# A minibinder against methylated-DNA--protein-cysteine methyltransferase

The target is a bacterial methylated-DNA--protein-cysteine methyltransferase.

Target sequence: MIESFKEKVLRVVKGIKKGQTMTYKQVAEAAGSPRAFRAVGNILNKNYDQKIPCHRVVRSDGTIGGYNRGKKLKMKILNEENNSA

Starting binder sequence: QEMSEEEAKKTAYDYLEAYISEGINASREKKIKLLKDFIEEMASLGDSMAEYREKHKNILKSVYGLDQ

Here is the predicted structure of the unmutated complex.
Amino acid sequence: MIESFKEKVLRVVKGIKKGQTMTYKQVAEAAGSPRAFRAVGNILNKNYDQKIPCHRVVRSDGTIGGYNRGKKLKMKILNEENNSA
Amino acid sequence: QEMSEEEAKKTAYDYLEAYISEGINASREKKIKLLKDFIEEMASLGDSMAEYREKHKNILKSVYGLDQ
């Protein structure tokens, strides 16, 4: 069975455990296309499946990055997960 | 959050590079499935990108050998 790049991205992100993060570049690398980090961002921004923890993917420059439900909510969820992990 | 045209172009190149790498050695059947998925992803970049979407679709088709 062949996974598309999009499917690989979603699978990689689904595996990020509570209290951990990955960068968009790290996700792109794990999905097999190390330079395709902007496509990773688009895929995650369009994803509304709550089983996929898109909020755990952050920018490589240390900033939190975007989130389809807003940066403030992303920061809140990340803080709660870090405190309870 | 509306993607700028410049961001959309860069994102389209990311998709193209990823799908070339993914499918270059795949079977013809799998290349057809990957091309369909790619077209859907290009559509997600917005209506203003129609010219770039068609261009990138044709590039991938050609690289896969599906343009005959």

All structures and binding effects described here are computed predictions, and none has been measured.

## Helix 2 and the target's Ser4 and Lys6

The starting binder is the first template, and the first design gives it E41R. Binder Glu41, in helix 2, forms a salt bridge with target Lys6. With E41R, predicted affinity for the target falls sharply. The variant has no reliable placement, plausibly because arginine turns an attraction to the lysine into a repulsion.

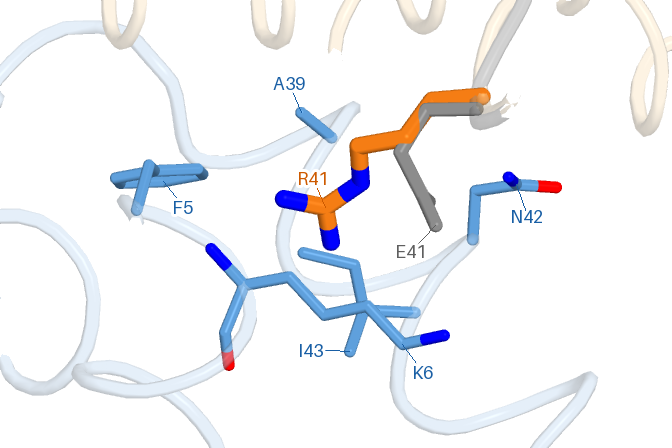
E41R overlaid on the template's pose near target Phe5, Lys6 and Asn42, with the old side chain gray, the new one orange and target residues blue. Only one of the repeated predictions is pictured each time, with dashes for its possible hydrogen bonds; the discussion ignores those that don't recur across predictions.

D37N changes binder Asp37, a helix 2 residue that hydrogen bonds to target Ser4. According to the prediction, this variant binds far worse than the template. Its bound position is uncertain. Asparagine is nearly the same size as aspartate, so the negative charge probably matters, perhaps by strengthening the bond to the serine.

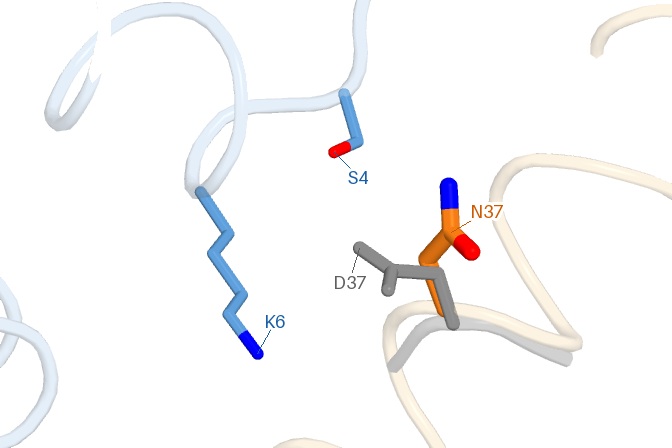
D37N beside target Ser4 and Lys6.

## Both helices and the target's N-terminal stretch

The next design pairs E22D in helix 1 with K30T in helix 2. Binder Glu22 forms a salt bridge with target Lys8, and binder Lys30 rests against target Ile2. Together, the changes increase predicted affinity, and this design becomes the template. Asp22 keeps the bridge and also touches target Phe5, hydrogen bonding to its backbone, while Thr30 still meets target Ile2. The added bond may help, though neither mutation is tested alone.

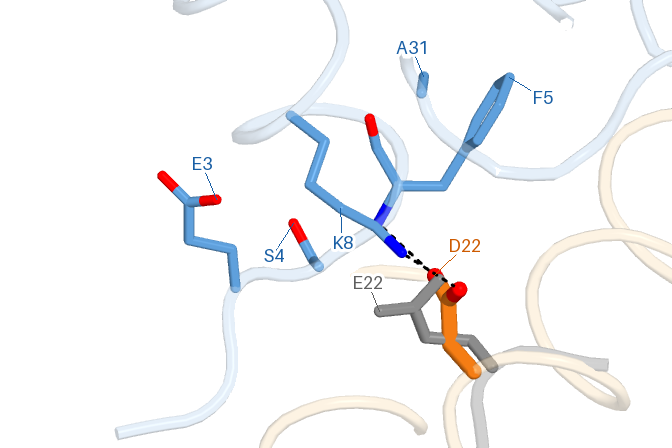
E22D with target Ser4, Phe5 and Lys8.

A18Y and K33V alter binder Ala18, which sits against target Phe5 from helix 1, and binder Lys33, which pairs with target Glu7 from helix 2. With both mutations, modelled affinity falls steeply. No dependable complex emerges. Tyrosine may be too bulky for the alanine's space, and valine cannot form the salt bridge, so either could be responsible.

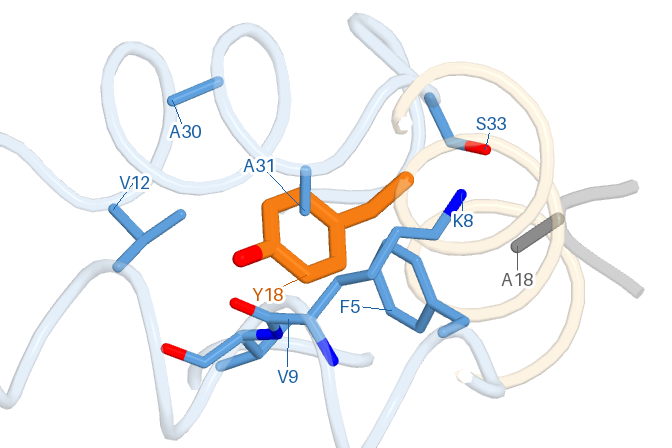
A18Y overlaid on the template's pose among target Phe5, Lys8, Val9 and Ala31.

D22L and E41H replace two binder acids: Asp22, which engages target Phe5 and Lys8, and Glu41, the partner of target Lys6. The prediction has this variant binding far worse than the template. Its contacts are unresolved, but removing the charged partners of both lysines is a likely cause.

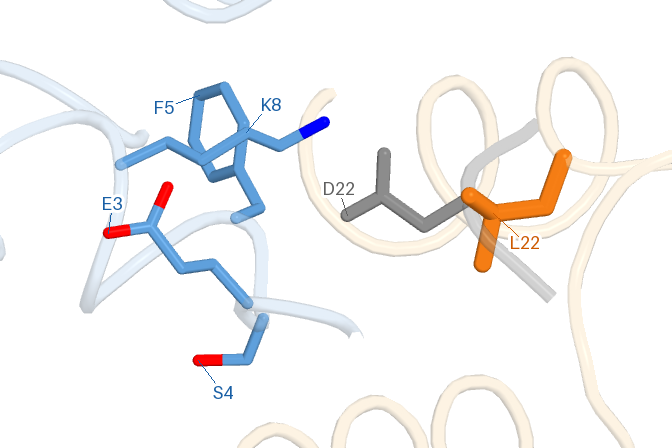
D22L overlaid on the template's pose near target Phe5 and Lys8.

Q1E comes with L34I. Binder Gln1, in the opening loop, only grazes target Asn45, while binder Leu34 in helix 2 lies against target Ser4. The two changes decrease predicted affinity. Both new residues keep those contacts. Elsewhere, binder Tyr19 gains a hydrogen bond to the backbone of target Lys6, and binder Thr11 loses touch with target Asn42. These shifts do not clearly explain the result.

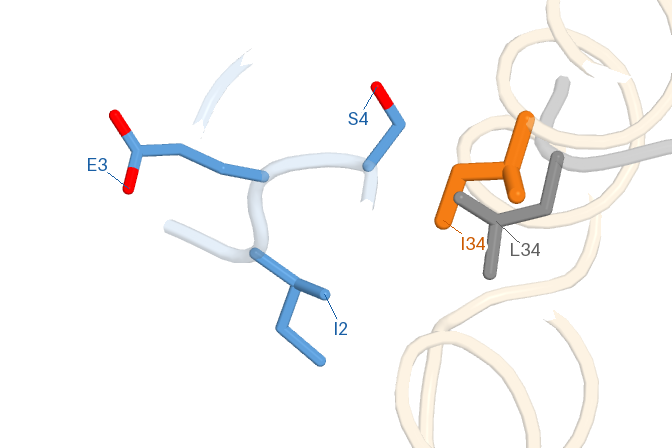
L34I next to target Ile2, Glu3 and Ser4.

## The target's Arg38, Asn42 and N-terminal loop

M3A and T11N change binder Met3, a loop residue touching target Asn42, and binder Thr11, which meets target Arg38 and Asn42 from helix 1. With this pair, expected affinity drops greatly. The binder cannot be placed with confidence. A shorter side chain at position 3 and a more polar one at 11 may each weaken the packing around target Asn42.

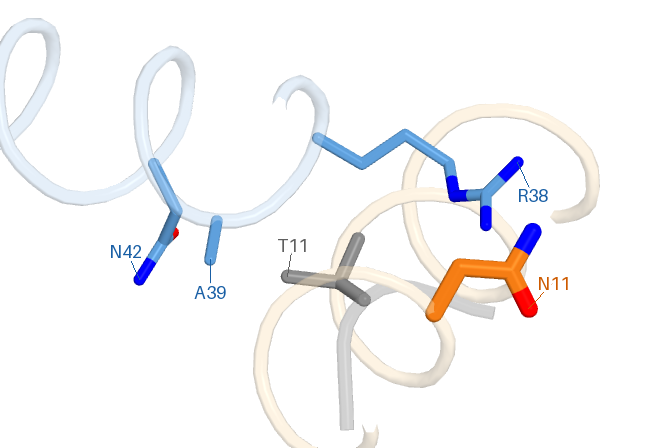
T11N overlaid on the template's pose by target Arg38, Ala39 and Asn42.

K10E and L34F act on binder Lys10, which lies along target Arg38 from helix 1, and binder Leu34, which touches target Ser4. According to the prediction, this variant binds better than the template, and it takes over that role. Glu10 forms a salt bridge with the arginine, and Phe34 spreads across target Ile2, Glu3 and Ser4. Binder Tyr19 also gains a hydrogen bond to the backbone of target Lys6. Matched charges and the ring's broader surface could both contribute.

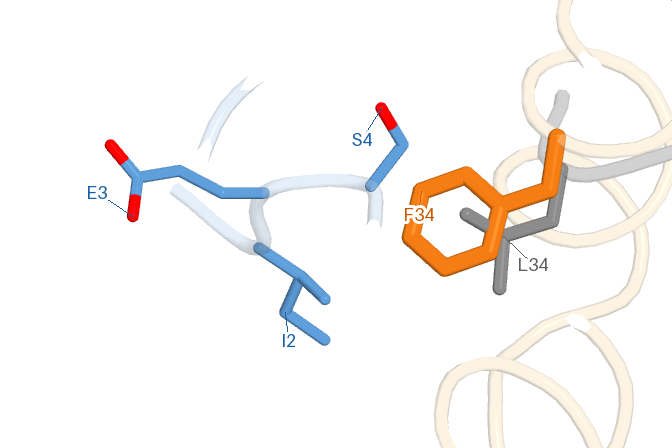
L34F with target Ile2, Glu3 and Ser4.

T11E and T30I replace two binder threonines, Thr11 against target Arg38 and Asn42, and Thr30 against target Ile2. These changes greatly decrease computed affinity. No trustworthy pose is found. Both designs that replace Thr11 fare badly, hinting that a compact side chain fits there, but each carries a second mutation.

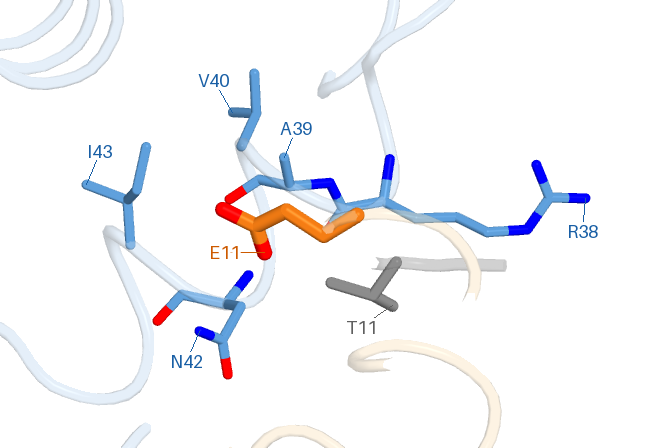
T11E overlaid on the template's pose near target Arg38, Ala39 and Asn42.

## Binder position 22 and the target's Lys8

D22E and F34L restore two starting residues. Binder Asp22 bonds to target Lys8 and the backbone of target Phe5, and binder Phe34 covers target Ile2 through Ser4. With these reversions, predicted affinity falls. Glu22 keeps the salt bridge and touches target Ile2 but lacks the backbone bond, and Leu34 reaches only target Ser4. Binder Tyr19 loses its bond to target Lys6, and binder Glu41 loses a bridge to target Lys46. The cost may be spread over several of these losses.

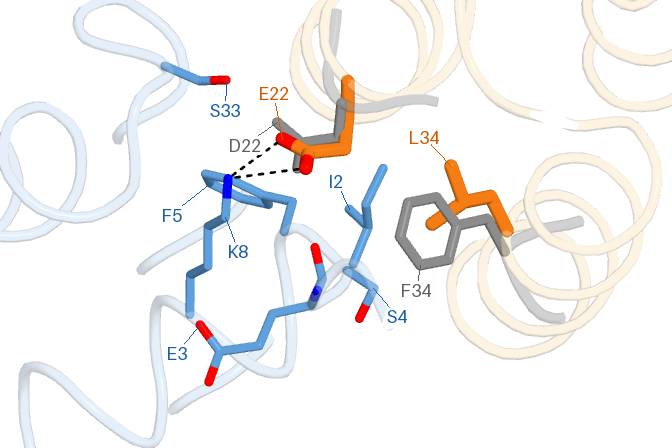
D22E and F34L with target Ile2, Ser4, Phe5 and Lys8.

D22Q changes only binder Asp22, the partner of target Lys8 and the Phe5 backbone. The variant is predicted to bind better than the template and replaces it. Gln22 leans on target Phe5 and hydrogen bonds to target Lys8, Ser33 and the backbone of Ala31. The longer side chain ends in an amide that both donates and accepts hydrogen bonds, which seems to suit this site better than a salt bridge.

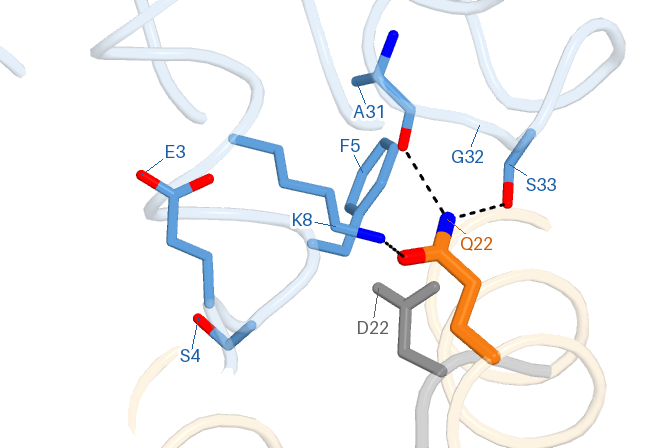
D22Q among target Phe5, Lys8, Ala31 and Ser33.

## Along helix 2

D37W replaces binder Asp37, which touches and hydrogen bonds to target Ser4. This change sharply decreases the binder's predicted affinity. Trp37 contacts target Ser4 and Phe5 without the hydrogen bond. Binder Lys33 loses its links to target Ile2 and Glu7, and binder Phe34 no longer reaches target Glu3. The large ring probably disturbs its neighbors, and together with D37N this suggests that the site needs a small acid.

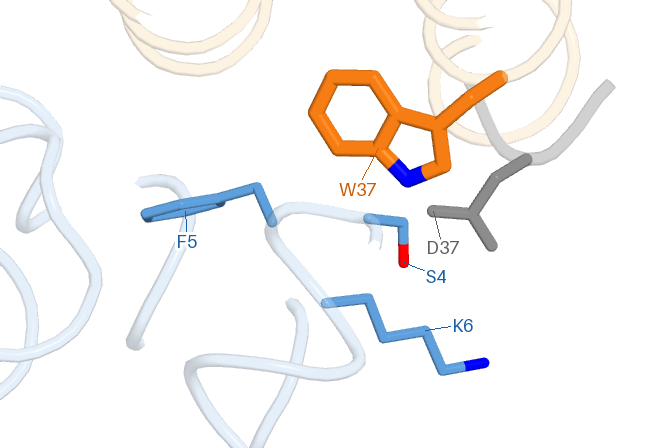
D37W beside target Ser4, Phe5 and Lys6.

K33M alters binder Lys33, which hydrogen bonds to the backbone of target Ile2 and forms a salt bridge with target Glu7. With K33M, modelled affinity falls. Met33 merely brushes target Ile2. Methionine is also long and flexible, so the loss points to the lysine's charged tip.

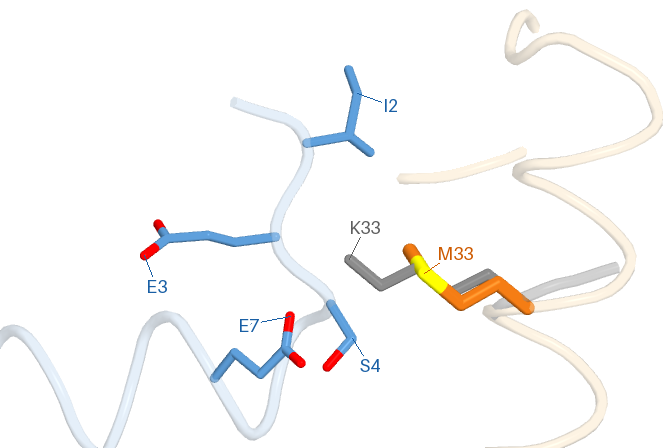
K33M near target Ile2 and Glu7.

K33E and L45Y change that same binder lysine and binder Leu45, which lightly touches target Asn42 from farther along helix 2. According to the prediction, this variant binds far worse than the template. Glu33 makes no lasting target contact. Tyr45 meets and hydrogen bonds to target Asn42, but binder Ser44 loses its own bond to that residue. Repulsion from target Glu7 could explain a larger drop than with methionine, although the tyrosine may share the blame.

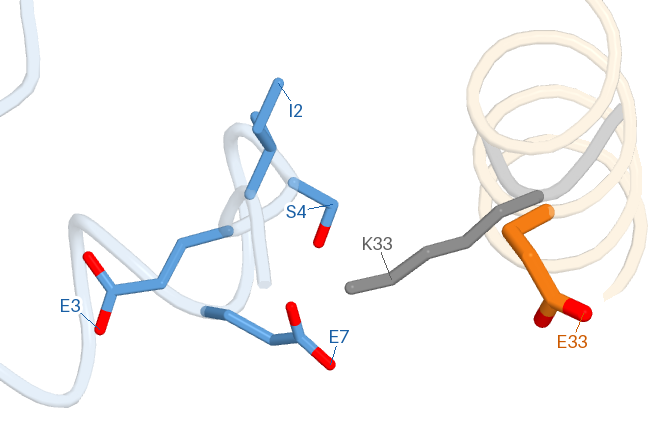
K33E with target Ile2, Glu3 and Glu7.

## Helix 1 and its helix 2 neighbors

Y19F comes with L45E. Binder Tyr19, in helix 1, rests on target Ser4 and Phe5 and bonds to the backbone of target Lys6, while binder Leu45 skims target Asn42. The changes greatly decrease expected affinity. Phe19 retains only the Phe5 contact. Glu45 forms a salt bridge with target Lys46, which also gains hydrogen bonds with binder Glu41 and Ser44. However, binder Asp14, Gln22 and Lys33 lose bonds to target Phe37, Lys8 and Ile2, respectively. The tyrosine hydroxyl may help seat the binder, or the new bridge may pull it out of position.

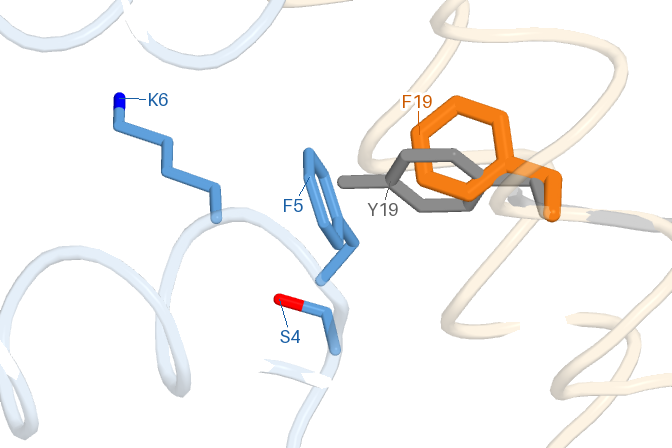
Y19F beside target Ser4, Phe5 and Lys6.

Q1N and D14Q alter binder Gln1, in faint contact with target Asn45, and binder Asp14 in helix 1. The aspartate hydrogen bonds to the backbone of target Phe37, Arg38 and Ala39 and pairs with the arginine's charge. With both mutations, predicted affinity stays about where it was, and the template is unchanged. Asn1 has no stable contact. Gln14 keeps the backbone bonds and adds another to target Arg35, while the salt bridges from binder positions 10 and 14 disappear. Capping the exposed backbone at the start of this target helix may matter more than charge.

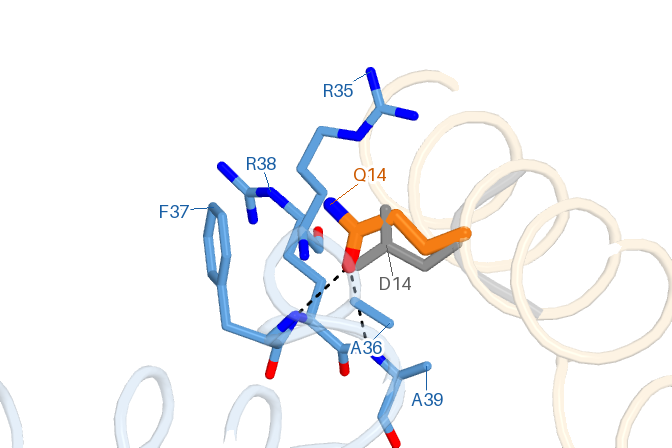
D14Q with target Arg35, Ala36, Phe37, Arg38 and Ala39.

E10K and F34L revert binder Glu10, the partner of target Arg38, and binder Phe34, which spans target Ile2 through Ser4. The prediction has this variant binding worse than the template. Lys10 touches the arginine without a salt bridge, and Leu34 meets only target Ser4. Binder Lys33 loses its bond to target Ile2, though binder Gln22 gains one to the backbone of target Gly32. This supports keeping Glu10 and Phe34 as a pair without separating their contributions.

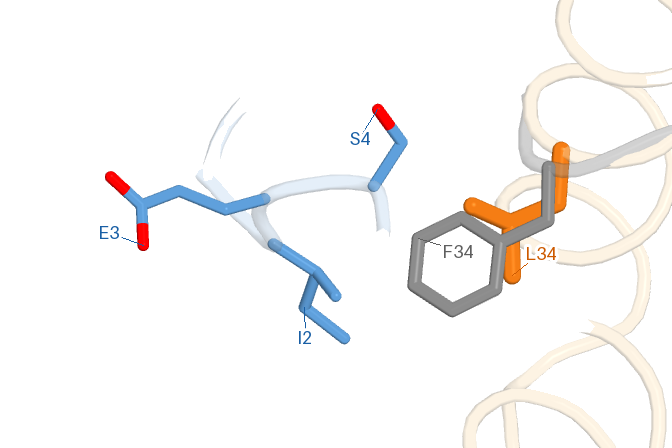
F34L next to target Ile2, Glu3 and Ser4.

Y19V and K33E replace binder Tyr19, which engages target Ser4, Phe5 and Lys6, and binder Lys33, which holds target Ile2 and Glu7. These changes steeply decrease computed affinity. The bound arrangement is uncertain. Valine lacks the tyrosine's reach and hydroxyl, and glutamate may repel target Glu7, so both could contribute.

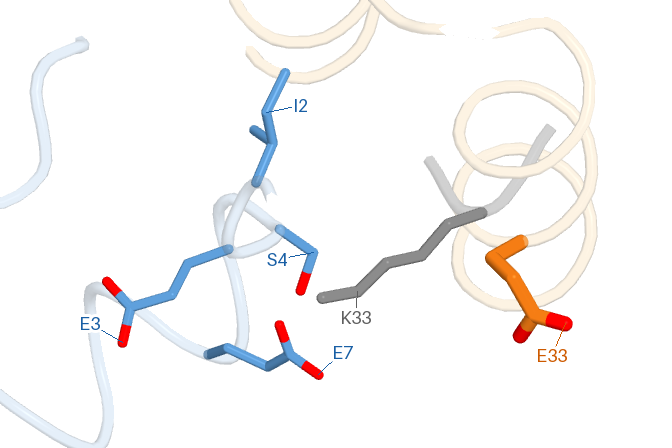
K33E near target Ile2, Ser4 and Glu7.

## The whole interface

The best design is the template established by D22Q. It differs from the start by K10E, E22Q, K30T and L34F, has a confidently modelled interface, and is predicted to bind far better.

Final binder sequence: QEMSEEEAKETAYDYLEAYISQGINASRETKIKFLKDFIEEMASLGDSMAEYREKHKNILKSVYGLDQ

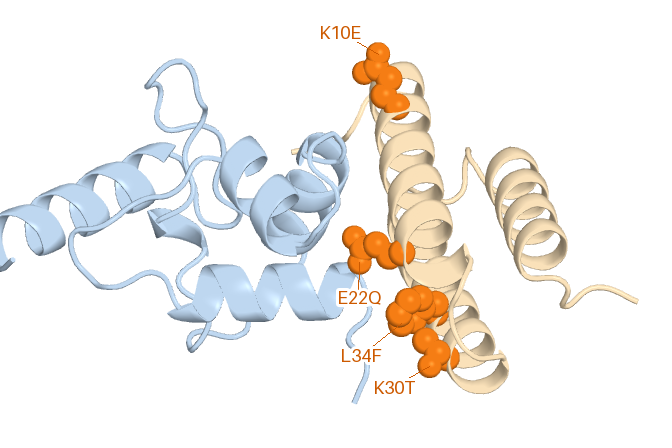
The final complex, with the target pale blue, the binder pale orange and the side chains that differ from the start as orange spheres.

The predictions favor a binder that surrounds the target's N-terminal stretch with well-matched polar groups. Single mutations give the clearest evidence: a small acid at binder position 37 for target Ser4, glutamate at 41 for target Lys6, lysine at 33 for target Ile2 and Glu7, and glutamine at 22 for target Lys8, Ala31 and Ser33.

Paired mutations give more tentative support to an aromatic ring at binder position 34, tyrosine at 19, compact residues at 11 and 18, and an acid at 10 facing target Arg38. Binder position 14 appears to accept either aspartate or glutamine against the target's backbone. Binder Tyr15 contacts target Ala39, Asn42 and Ile43, but its importance is untested.

The predictions disfavor neutralizing binder Asp37 or Lys33, reversing the charge at 41 and probably 33, and adding bulky rings at 37 and perhaps 18. They also give little reward for new contacts with target Asn42 or Lys46 when established hydrogen bonds are lost along the way.